The target is a DUF2262 domain-containing protein from Rubritalea.

Target sequence: MEILLCGSSIRRMQDEYRDEKLGPLKLNPNTGHIEGKRKWMLKLYKLCIIPDSEGGYDSEQVHAKARFAELNLRKFYQHIVDSHYATFLRQYATQGPLTQKEFTRRLALHAIHIHPNGNTDLTFKDGGLFRGRYLRFTYKESGDLTTAKFVSRC

Starting minibinder: MSLEELVFENADLMSLLGELVYKYLKENGYLEKFDKMSYDEKVKFLYEVYDKIAKEHGIKPFPEKVAEFFINIMREVVEDEIEEEKESQ

This is the structural model for those sequences.
């Protein structure tokens, strides 16, 4: 866990480090996460790598996990619909009724967090539907999706 | 080779082509026409544009199943961008 704290090793990770597969990355000193930006089919989102116990990450694994999430976005939107669409209609009808498609269109992918254990957290902006909160859930290595929960920030 | 593996192998090119196709539609004023098309018309039109743009950029055509996957995603992405522009006005 010393990659960014060791003098000489930290200098290799200066303000910005370019990963061959992932592009520019840098350490967020407040979270300890290694952060970059990715774009998939016109959608820009934050890629967050949670380092392993030695402060590193597996670039190939991170790329593959991010790619998997990108290619399964429809499944993840459906998970949010299944969890929250009916509640939205009841609680926020004064904003006008939306179809499920219009509801999901408002929910922009904000960030993906890749854990060393292979779990992937997905965070979506609420698009104004839930008063500026985020929706977050985990896609586990087992294939299971955790309950989509509201969070204050990601 | 599975569809998932084929899609993974082509995903970078899909993202690139997605950007190029959207840029073509927007710069040539096709977004309004696209918005008025039926589902089947949108799919057919996107295949035509995809073929044109890939050829222009020297990009090899995707395997059939990958192209189908790409076109379905692209249709939704373009629809979303059009609706987002309406909301920003």

All structures and binding effects here are computed, and it would take experiments to confirm them.

The first round puts p.Ser15Met and p.Gly18Tyr into helix 1 of the binder. Ser15 rests on the target's Trp40 and hydrogen-bonds to its Met41 backbone, while Gly18 just grazes target Met41 and Leu42. The variant is predicted to engage the target far less strongly than the starting design, which remains the current lead. No reliable bound arrangement emerges. Two bulky replacements may crowd this face of the helix, but their effects can't be separated.

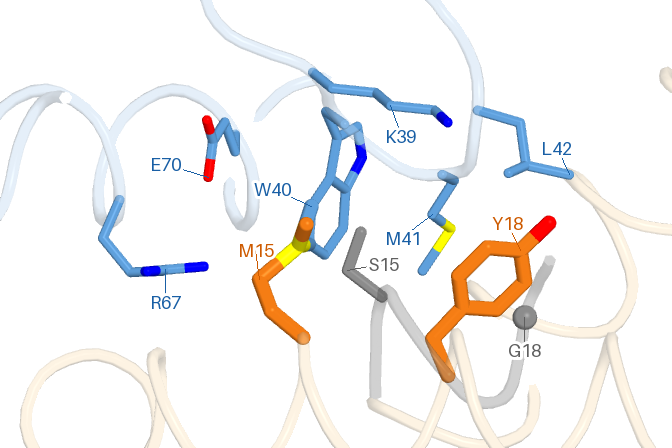
Mutations p.Ser15Met and p.Gly18Tyr near target Trp40, Met41 and Leu42, with old side chains gray, new ones orange and target residues blue. These views use one predicted model apiece and draw its polar contacts as dashes; some don't hold up in repeat predictions, and the text doesn't count them.

Next, p.Glu19Ala replaces a helix 1 glutamate that lies against target Lys39 and Leu42 and forms a salt bridge with the lysine. Following this mutation, the modelled complex is far less stable, so it is dropped. Ala19 only brushes Leu42, and binder Ser15 loses its hydrogen bond, although binder Ala11 and Glu81 pick up target Leu71 and Leu42, respectively. It is tempting to blame the missing polar contacts, but one substitution doesn't establish that.

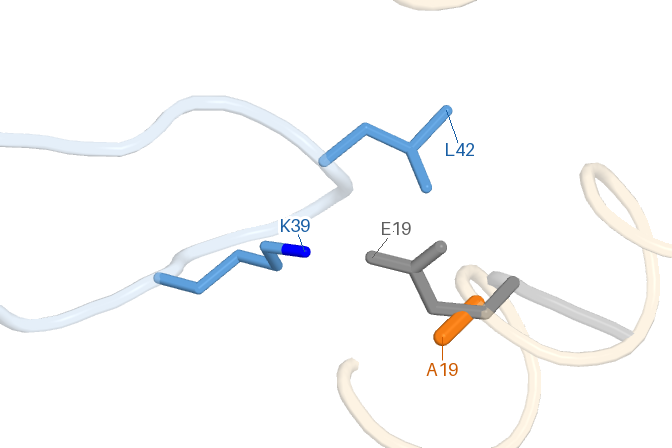
Mutation p.Glu19Ala beside target Lys39 and Leu42.

With p.Glu19Pro, the same glutamate, partner of target Lys39 and Leu42, becomes proline. Binding-wise, the variant is predicted to be about unchanged, and Glu19 stays. Pro19 sits against Leu42, but the salt bridge and the binder's Ser15 hydrogen bond are gone again, so those losses alone can't explain the alanine result. Perhaps the proline ring, like glutamate's methylene groups, supplies packing that alanine is too small to offer.

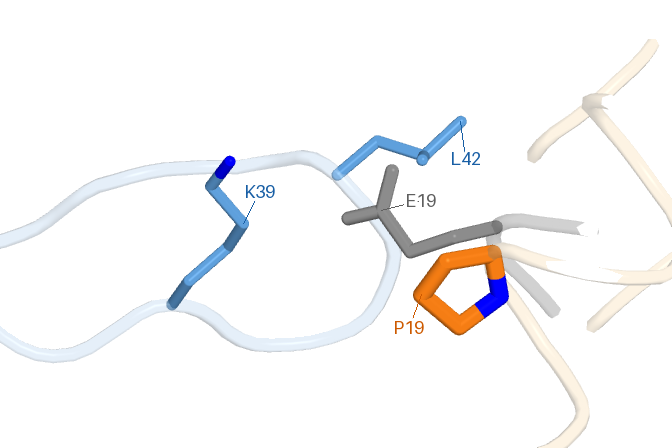
Mutation p.Glu19Pro with target Lys39 and Leu42.

The next round combines p.Leu13Thr in helix 1 with p.Val77Ala in helix 4. Leu13 has no lasting target contact, and Val77 leans on target Leu42. If both go ahead, the current lead is expected to be outperformed, so they are carried forward. Thr13 stays out of the interface and Ala77 still reaches Leu42, now joined by binder Met74 and Glu81. Binder Ala11 gains target Leu71, while binder Ser15 loses its hydrogen bond. A smaller residue at 77 may let helix 4 settle around Leu42, though neither mutation is tested alone.

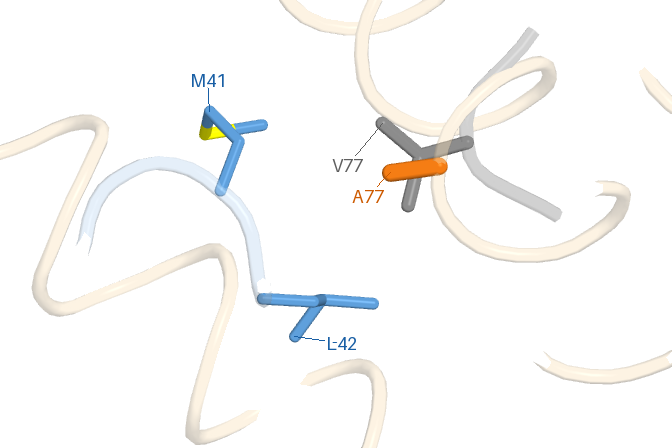
Mutation p.Val77Ala near target Met41 and Leu42.

On that background come p.Glu19Tyr and p.Phe69Asn. Glu19 pairs with target Lys39, and Phe69 in helix 4 contacts target Leu71. This variant is predicted to engage the target far less strongly than the current lead and is discarded. It can't be placed on the target with confidence. Giving up a charge pair and a hydrophobic contact together may be too costly, although either mutation could dominate.

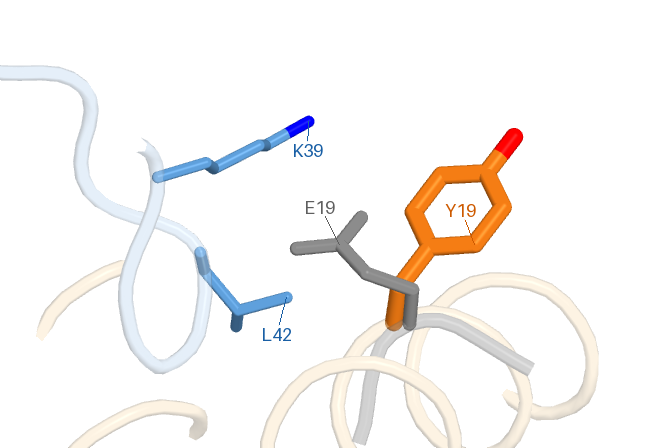
Mutation p.Glu19Tyr next to target Lys39 and Leu42.

Mutations p.Glu4Thr and p.Glu83Met remove two acidic side chains. Glu4 in helix 1 skims target Phe68, and Glu83 in helix 4 lies against target Arg105. Following these changes, the computed complex is less stable, and both glutamates are retained. Thr4 has no persistent contact and Met83 hardly reaches Arg105. Binder Phe8 also parts from target Ala64, and binder Glu79 loses its salt bridge to target Lys101. Less negative charge facing this basic patch is one possible cause, but position 4 may contribute too.

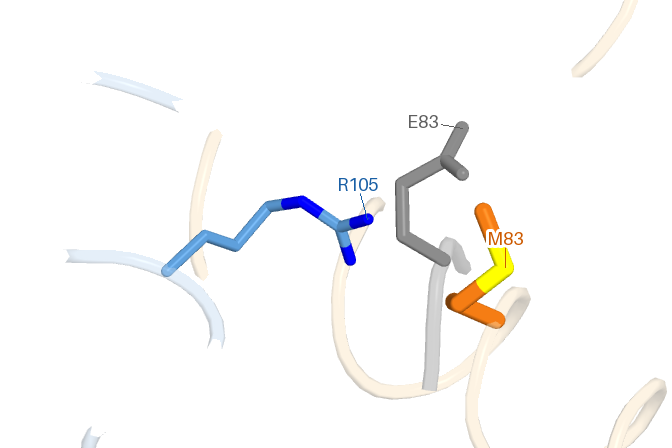
Mutation p.Glu83Met beside target Arg105.

Then p.Ser15Asn changes a serine that, in the current lead, only rests on target Trp40. In terms of predicted binding, the variant is improved, and it becomes the current lead. Asn15 keeps Trp40 and hydrogen-bonds to the backbone of target Lys39 and Met41, while binder Phe8 and Met74 lose touch with target Phe68 and Leu42, respectively. An amide can both donate and accept hydrogen bonds, which probably suits the available backbone groups at the end of this target strand.

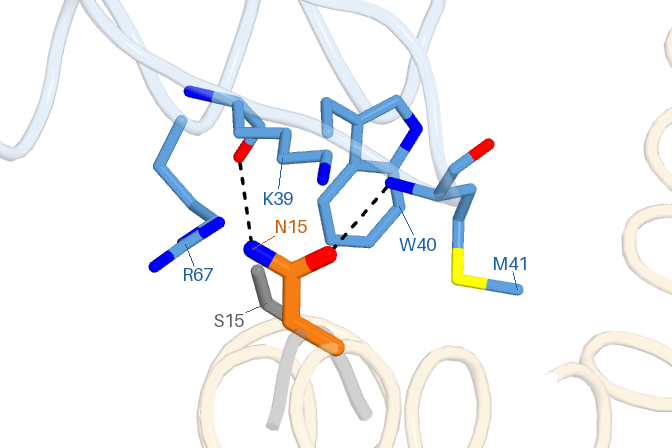
Mutation p.Ser15Asn among target Lys39, Trp40, Met41 and Arg67.

The p.Val21Ile round enlarges a helix 1 residue with no regular target partner. If it goes ahead, the current lead is expected to be roughly matched, so Val21 is kept. Ile21 finds no partner either, which likely explains the neutral result.

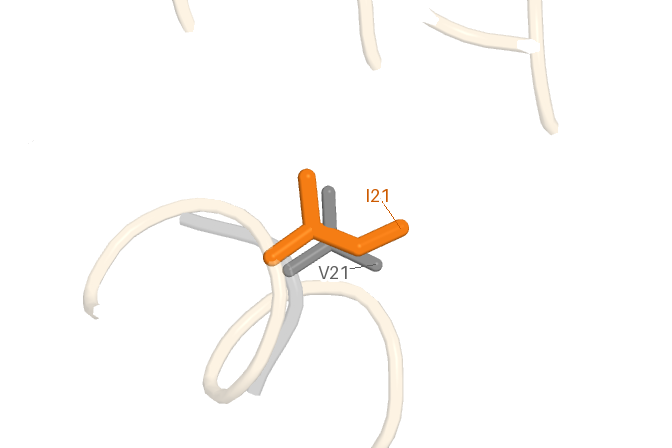
Mutation p.Val21Ile, with no target residue close enough to draw.

Now p.Met14Phe and p.Asn15Phe alter neighbours in helix 1. Both original residues touch target Trp40, and Asn15 also bonds to the target backbone. The variant is predicted to engage the target much more weakly than the current lead and is set aside. No dependable binding geometry is found. A phenylalanine side chain can't make Asn15's hydrogen bonds, and two rings may not fit beside Trp40, but each mutation's share is unknown.

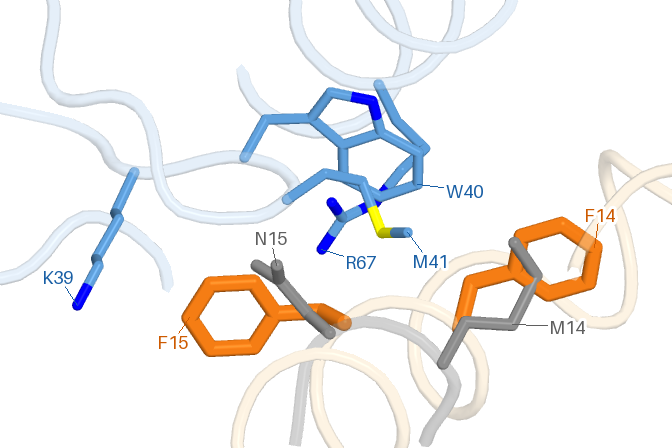
Mutations p.Met14Phe and p.Asn15Phe near target Lys39, Trp40, Met41 and Arg67.

Over in helix 3, p.Ala54Val changes a residue without any sustained target contact. Following the mutation, the modelled complex is about equally stable, and Ala54 remains. Val54 is also outside the interface, so the target presumably feels little of the added bulk.

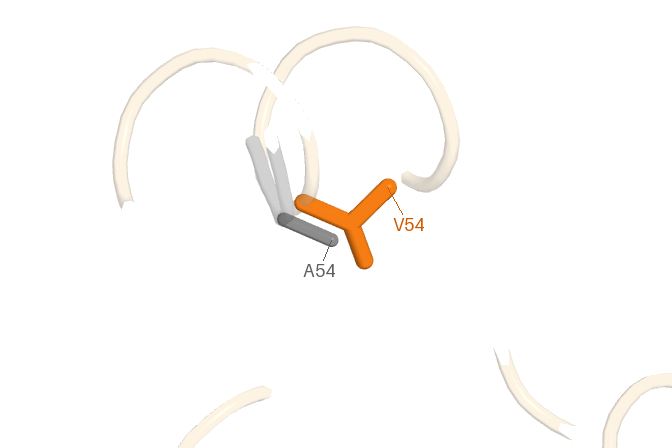
Mutation p.Ala54Val, with no target residue within drawing range.

Back in helix 1, p.Asp12Glu lengthens the acid that forms a salt bridge with target Arg67. Binding-wise, the prediction is essentially unchanged, and the current lead keeps Asp12. Glu12 makes only marginal contact with Arg67. Having a negative charge nearby may be enough, or this bridge may simply contribute little.

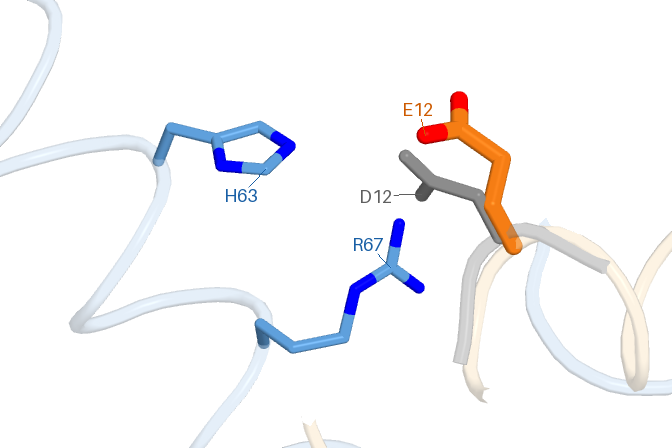
Mutation p.Asp12Glu with target His63 and Arg67.

The p.Val7Leu round concerns a helix 1 valine nestled against target Leu71. With this mutation, the current lead is expected to be outperformed, and Leu7 is carried forward. It holds on to Leu71, and binder Phe8 regains target Phe68. Leucine reaches farther and favors helices more than valine does, and either property could improve the fit against this hydrophobic face of the target helix.

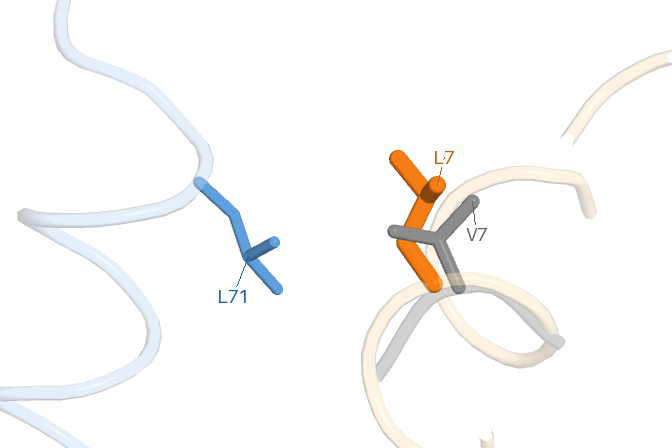
Mutation p.Val7Leu beside target Leu71.

Next door, p.Phe8His replaces a ring that contacts target Arg67, Phe68 and Leu71. The variant is predicted to engage the target about as strongly as the current lead, so Phe8 stays. His8 retains only Leu71. The contacts don't explain why that costs so little, unless Leu71 is the partner that matters most.

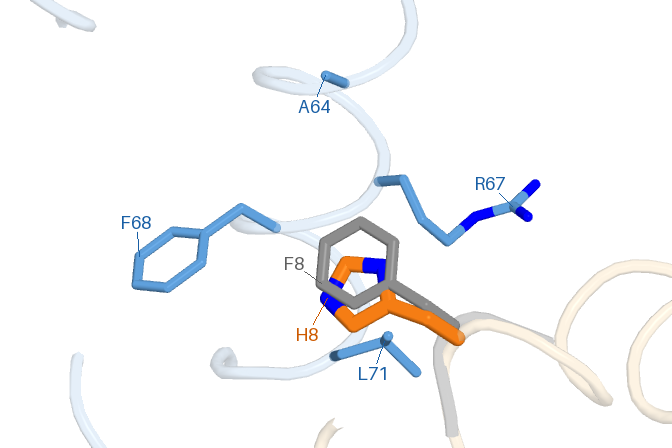
Mutation p.Phe8His among target Ala64, Arg67, Phe68 and Leu71.

With p.Gly18Ile, a side chain appears where helix 1 scarcely meets target Met41 and Leu42. Afterwards, the computed complex is about as stable as before, and the mutation isn't adopted. Ile18 presses against both residues and binder Glu19 gains Leu42, but binder Met74 loses Met41 and binder Ala77 loses Leu42. Helix 1 seems to gain packing at the expense of helix 4. Evidently position 18 can take some bulk.

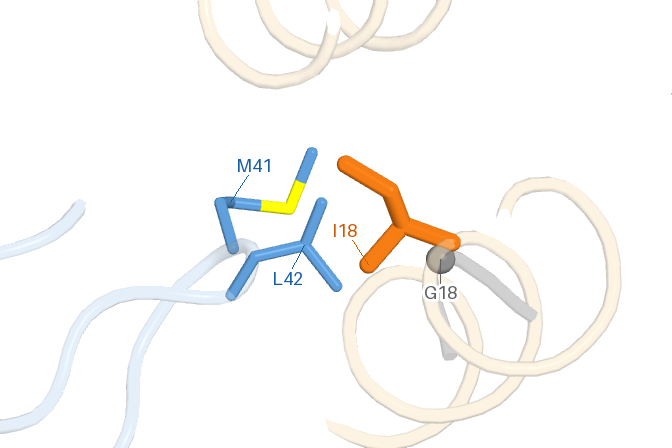
Mutation p.Gly18Ile next to target Met41 and Leu42.

Another round pairs p.Ala11Gln with p.Asp12Ser in helix 1. Ala11 is tucked against target Trp40 and Arg67, and Asp12 forms its salt bridge with that arginine. Predicted binding is severely impaired, and the pair is rejected. The binder adopts a different pose, in which neither new residue keeps a target contact. Glutamine may be too large for the space alanine occupies, though the lost charge at 12 could also be responsible.

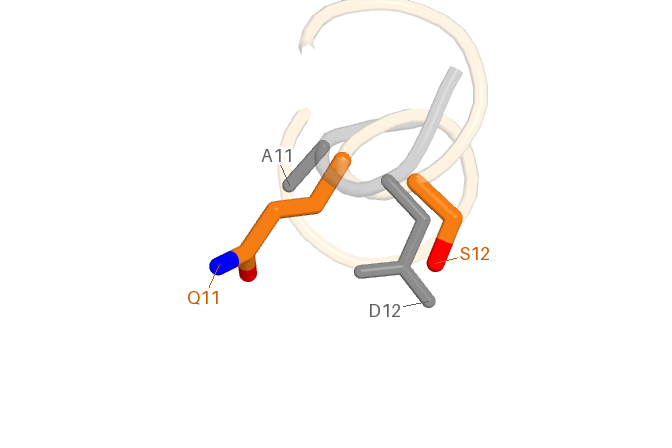
Mutations p.Ala11Gln and p.Asp12Ser, with the old binder overlaid on the new pose and no target residue near enough to show.

In helix 4, p.Arg75Trp removes a positive charge that sits close to another, target Lys101. If it goes ahead, the current lead is expected to be more or less matched, so Arg75 remains. Trp75 lies along Lys101, and binder Glu19 picks up target Leu42. Relieving a repulsion sounds helpful, but two flexible side chains screened by water may not repel much in the first place.

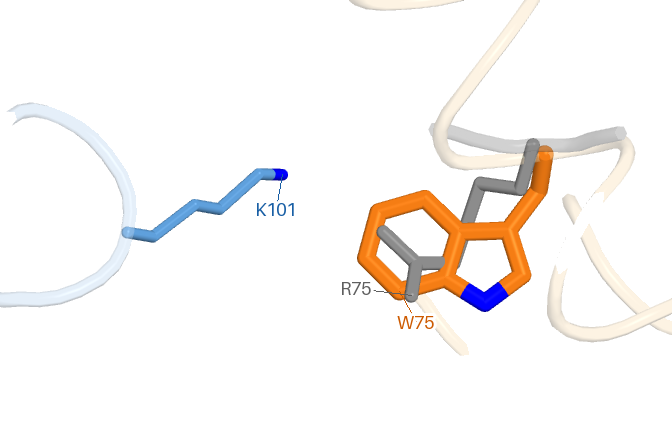
Mutation p.Arg75Trp beside target Lys101.

Mutations p.Glu4Arg and p.Glu87Asn sit near opposite ends of the binder chain. Glu4 grazes target Phe68, and Glu87 has no consistent contact. The variant is predicted to engage the target about as well as the current lead and isn't taken forward. Arg4 still only grazes Phe68, and Asn87 stays free of the target. Binder Glu76 gains packing and a backbone hydrogen bond with target Arg105, while binder Arg75 brings a like charge near that same arginine, so the effects may cancel.

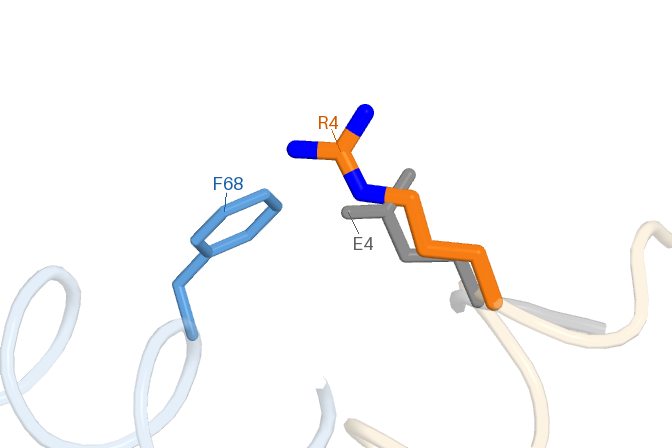
Mutation p.Glu4Arg near target Phe68.

With p.Ala77Met, a long, flexible side chain replaces the helix 4 alanine touching target Leu42. Following this change, the modelled complex is about equally stable, and Ala77 is kept. Met77 reaches both target Met41 and Leu42. Binder Glu19 shifts its packing from target Lys39 to Leu42, and binder Asp80 comes away from target Lys43. Gains and losses appear to balance, so position 77 doesn't strictly need a small residue.

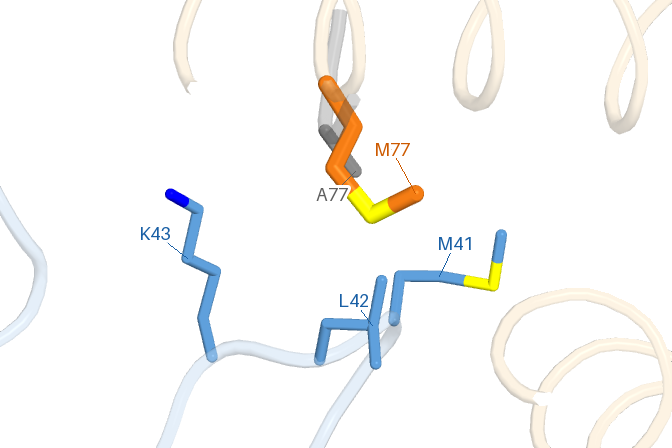
Mutation p.Ala77Met with target Met41, Leu42 and Lys43.

The best design overall carries p.Val7Leu, p.Leu13Thr, p.Ser15Asn and p.Val77Ala. It is predicted to bind far better than the starting design, with a confidently modelled interface.

Final sequence: MSLEELLFENADTMNLLGELVYKYLKENGYLEKFDKMSYDEKVKFLYEVYDKIAKEHGIKPFPEKVAEFFINIMREAVEDEIEEEKESQ

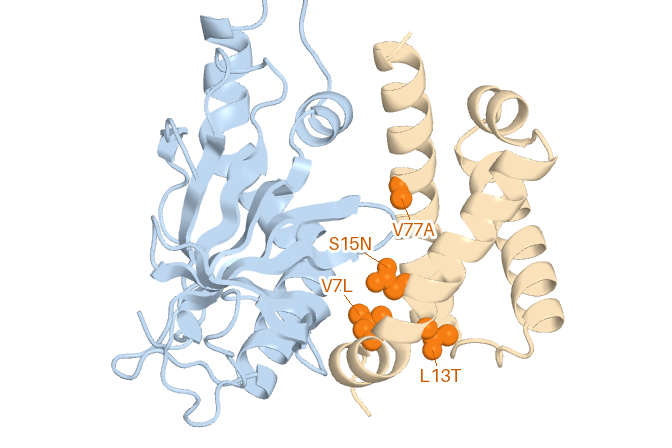
The whole final complex, with the target pale blue, the binder pale orange and side chains that differ from the start as orange spheres.

For this target, the predictions favor hydrophobic cover on two patches. Binder Leu7, Phe8 and Phe69 gather around target Leu71, with leucine preferred to valine at 7 and histidine tolerated at 8. Binder Phe70, Ile73 and Met74 cover the target's loop residue Met41, while binder Tyr22 and Ala77 meet its Leu42. Extra bulk there, as isoleucine at 18 or methionine at 77, brings no predicted gain. Beside target Trp40, the favored arrangement is a small Ala11 and an Asn15 that hydrogen-bonds to the target backbone.

Around these patches, the best model sets binder acids against the target's basic residues: Asp12 with Arg67, Glu19 with Lys39, Glu76 with Arg74, Glu79 with Lys101, and Glu81 and Glu84 with Lys43. Not every salt bridge appears essential, as the neutral swaps at 12 and 19 show. The predictions argue against alanine at binder position 19. Based only on paired mutations, they also discourage large hydrophobic residues at 15, glutamine at 11 with serine at 12, tyrosine at 19 with asparagine at 69, and removing the acids at 4 and 83 together.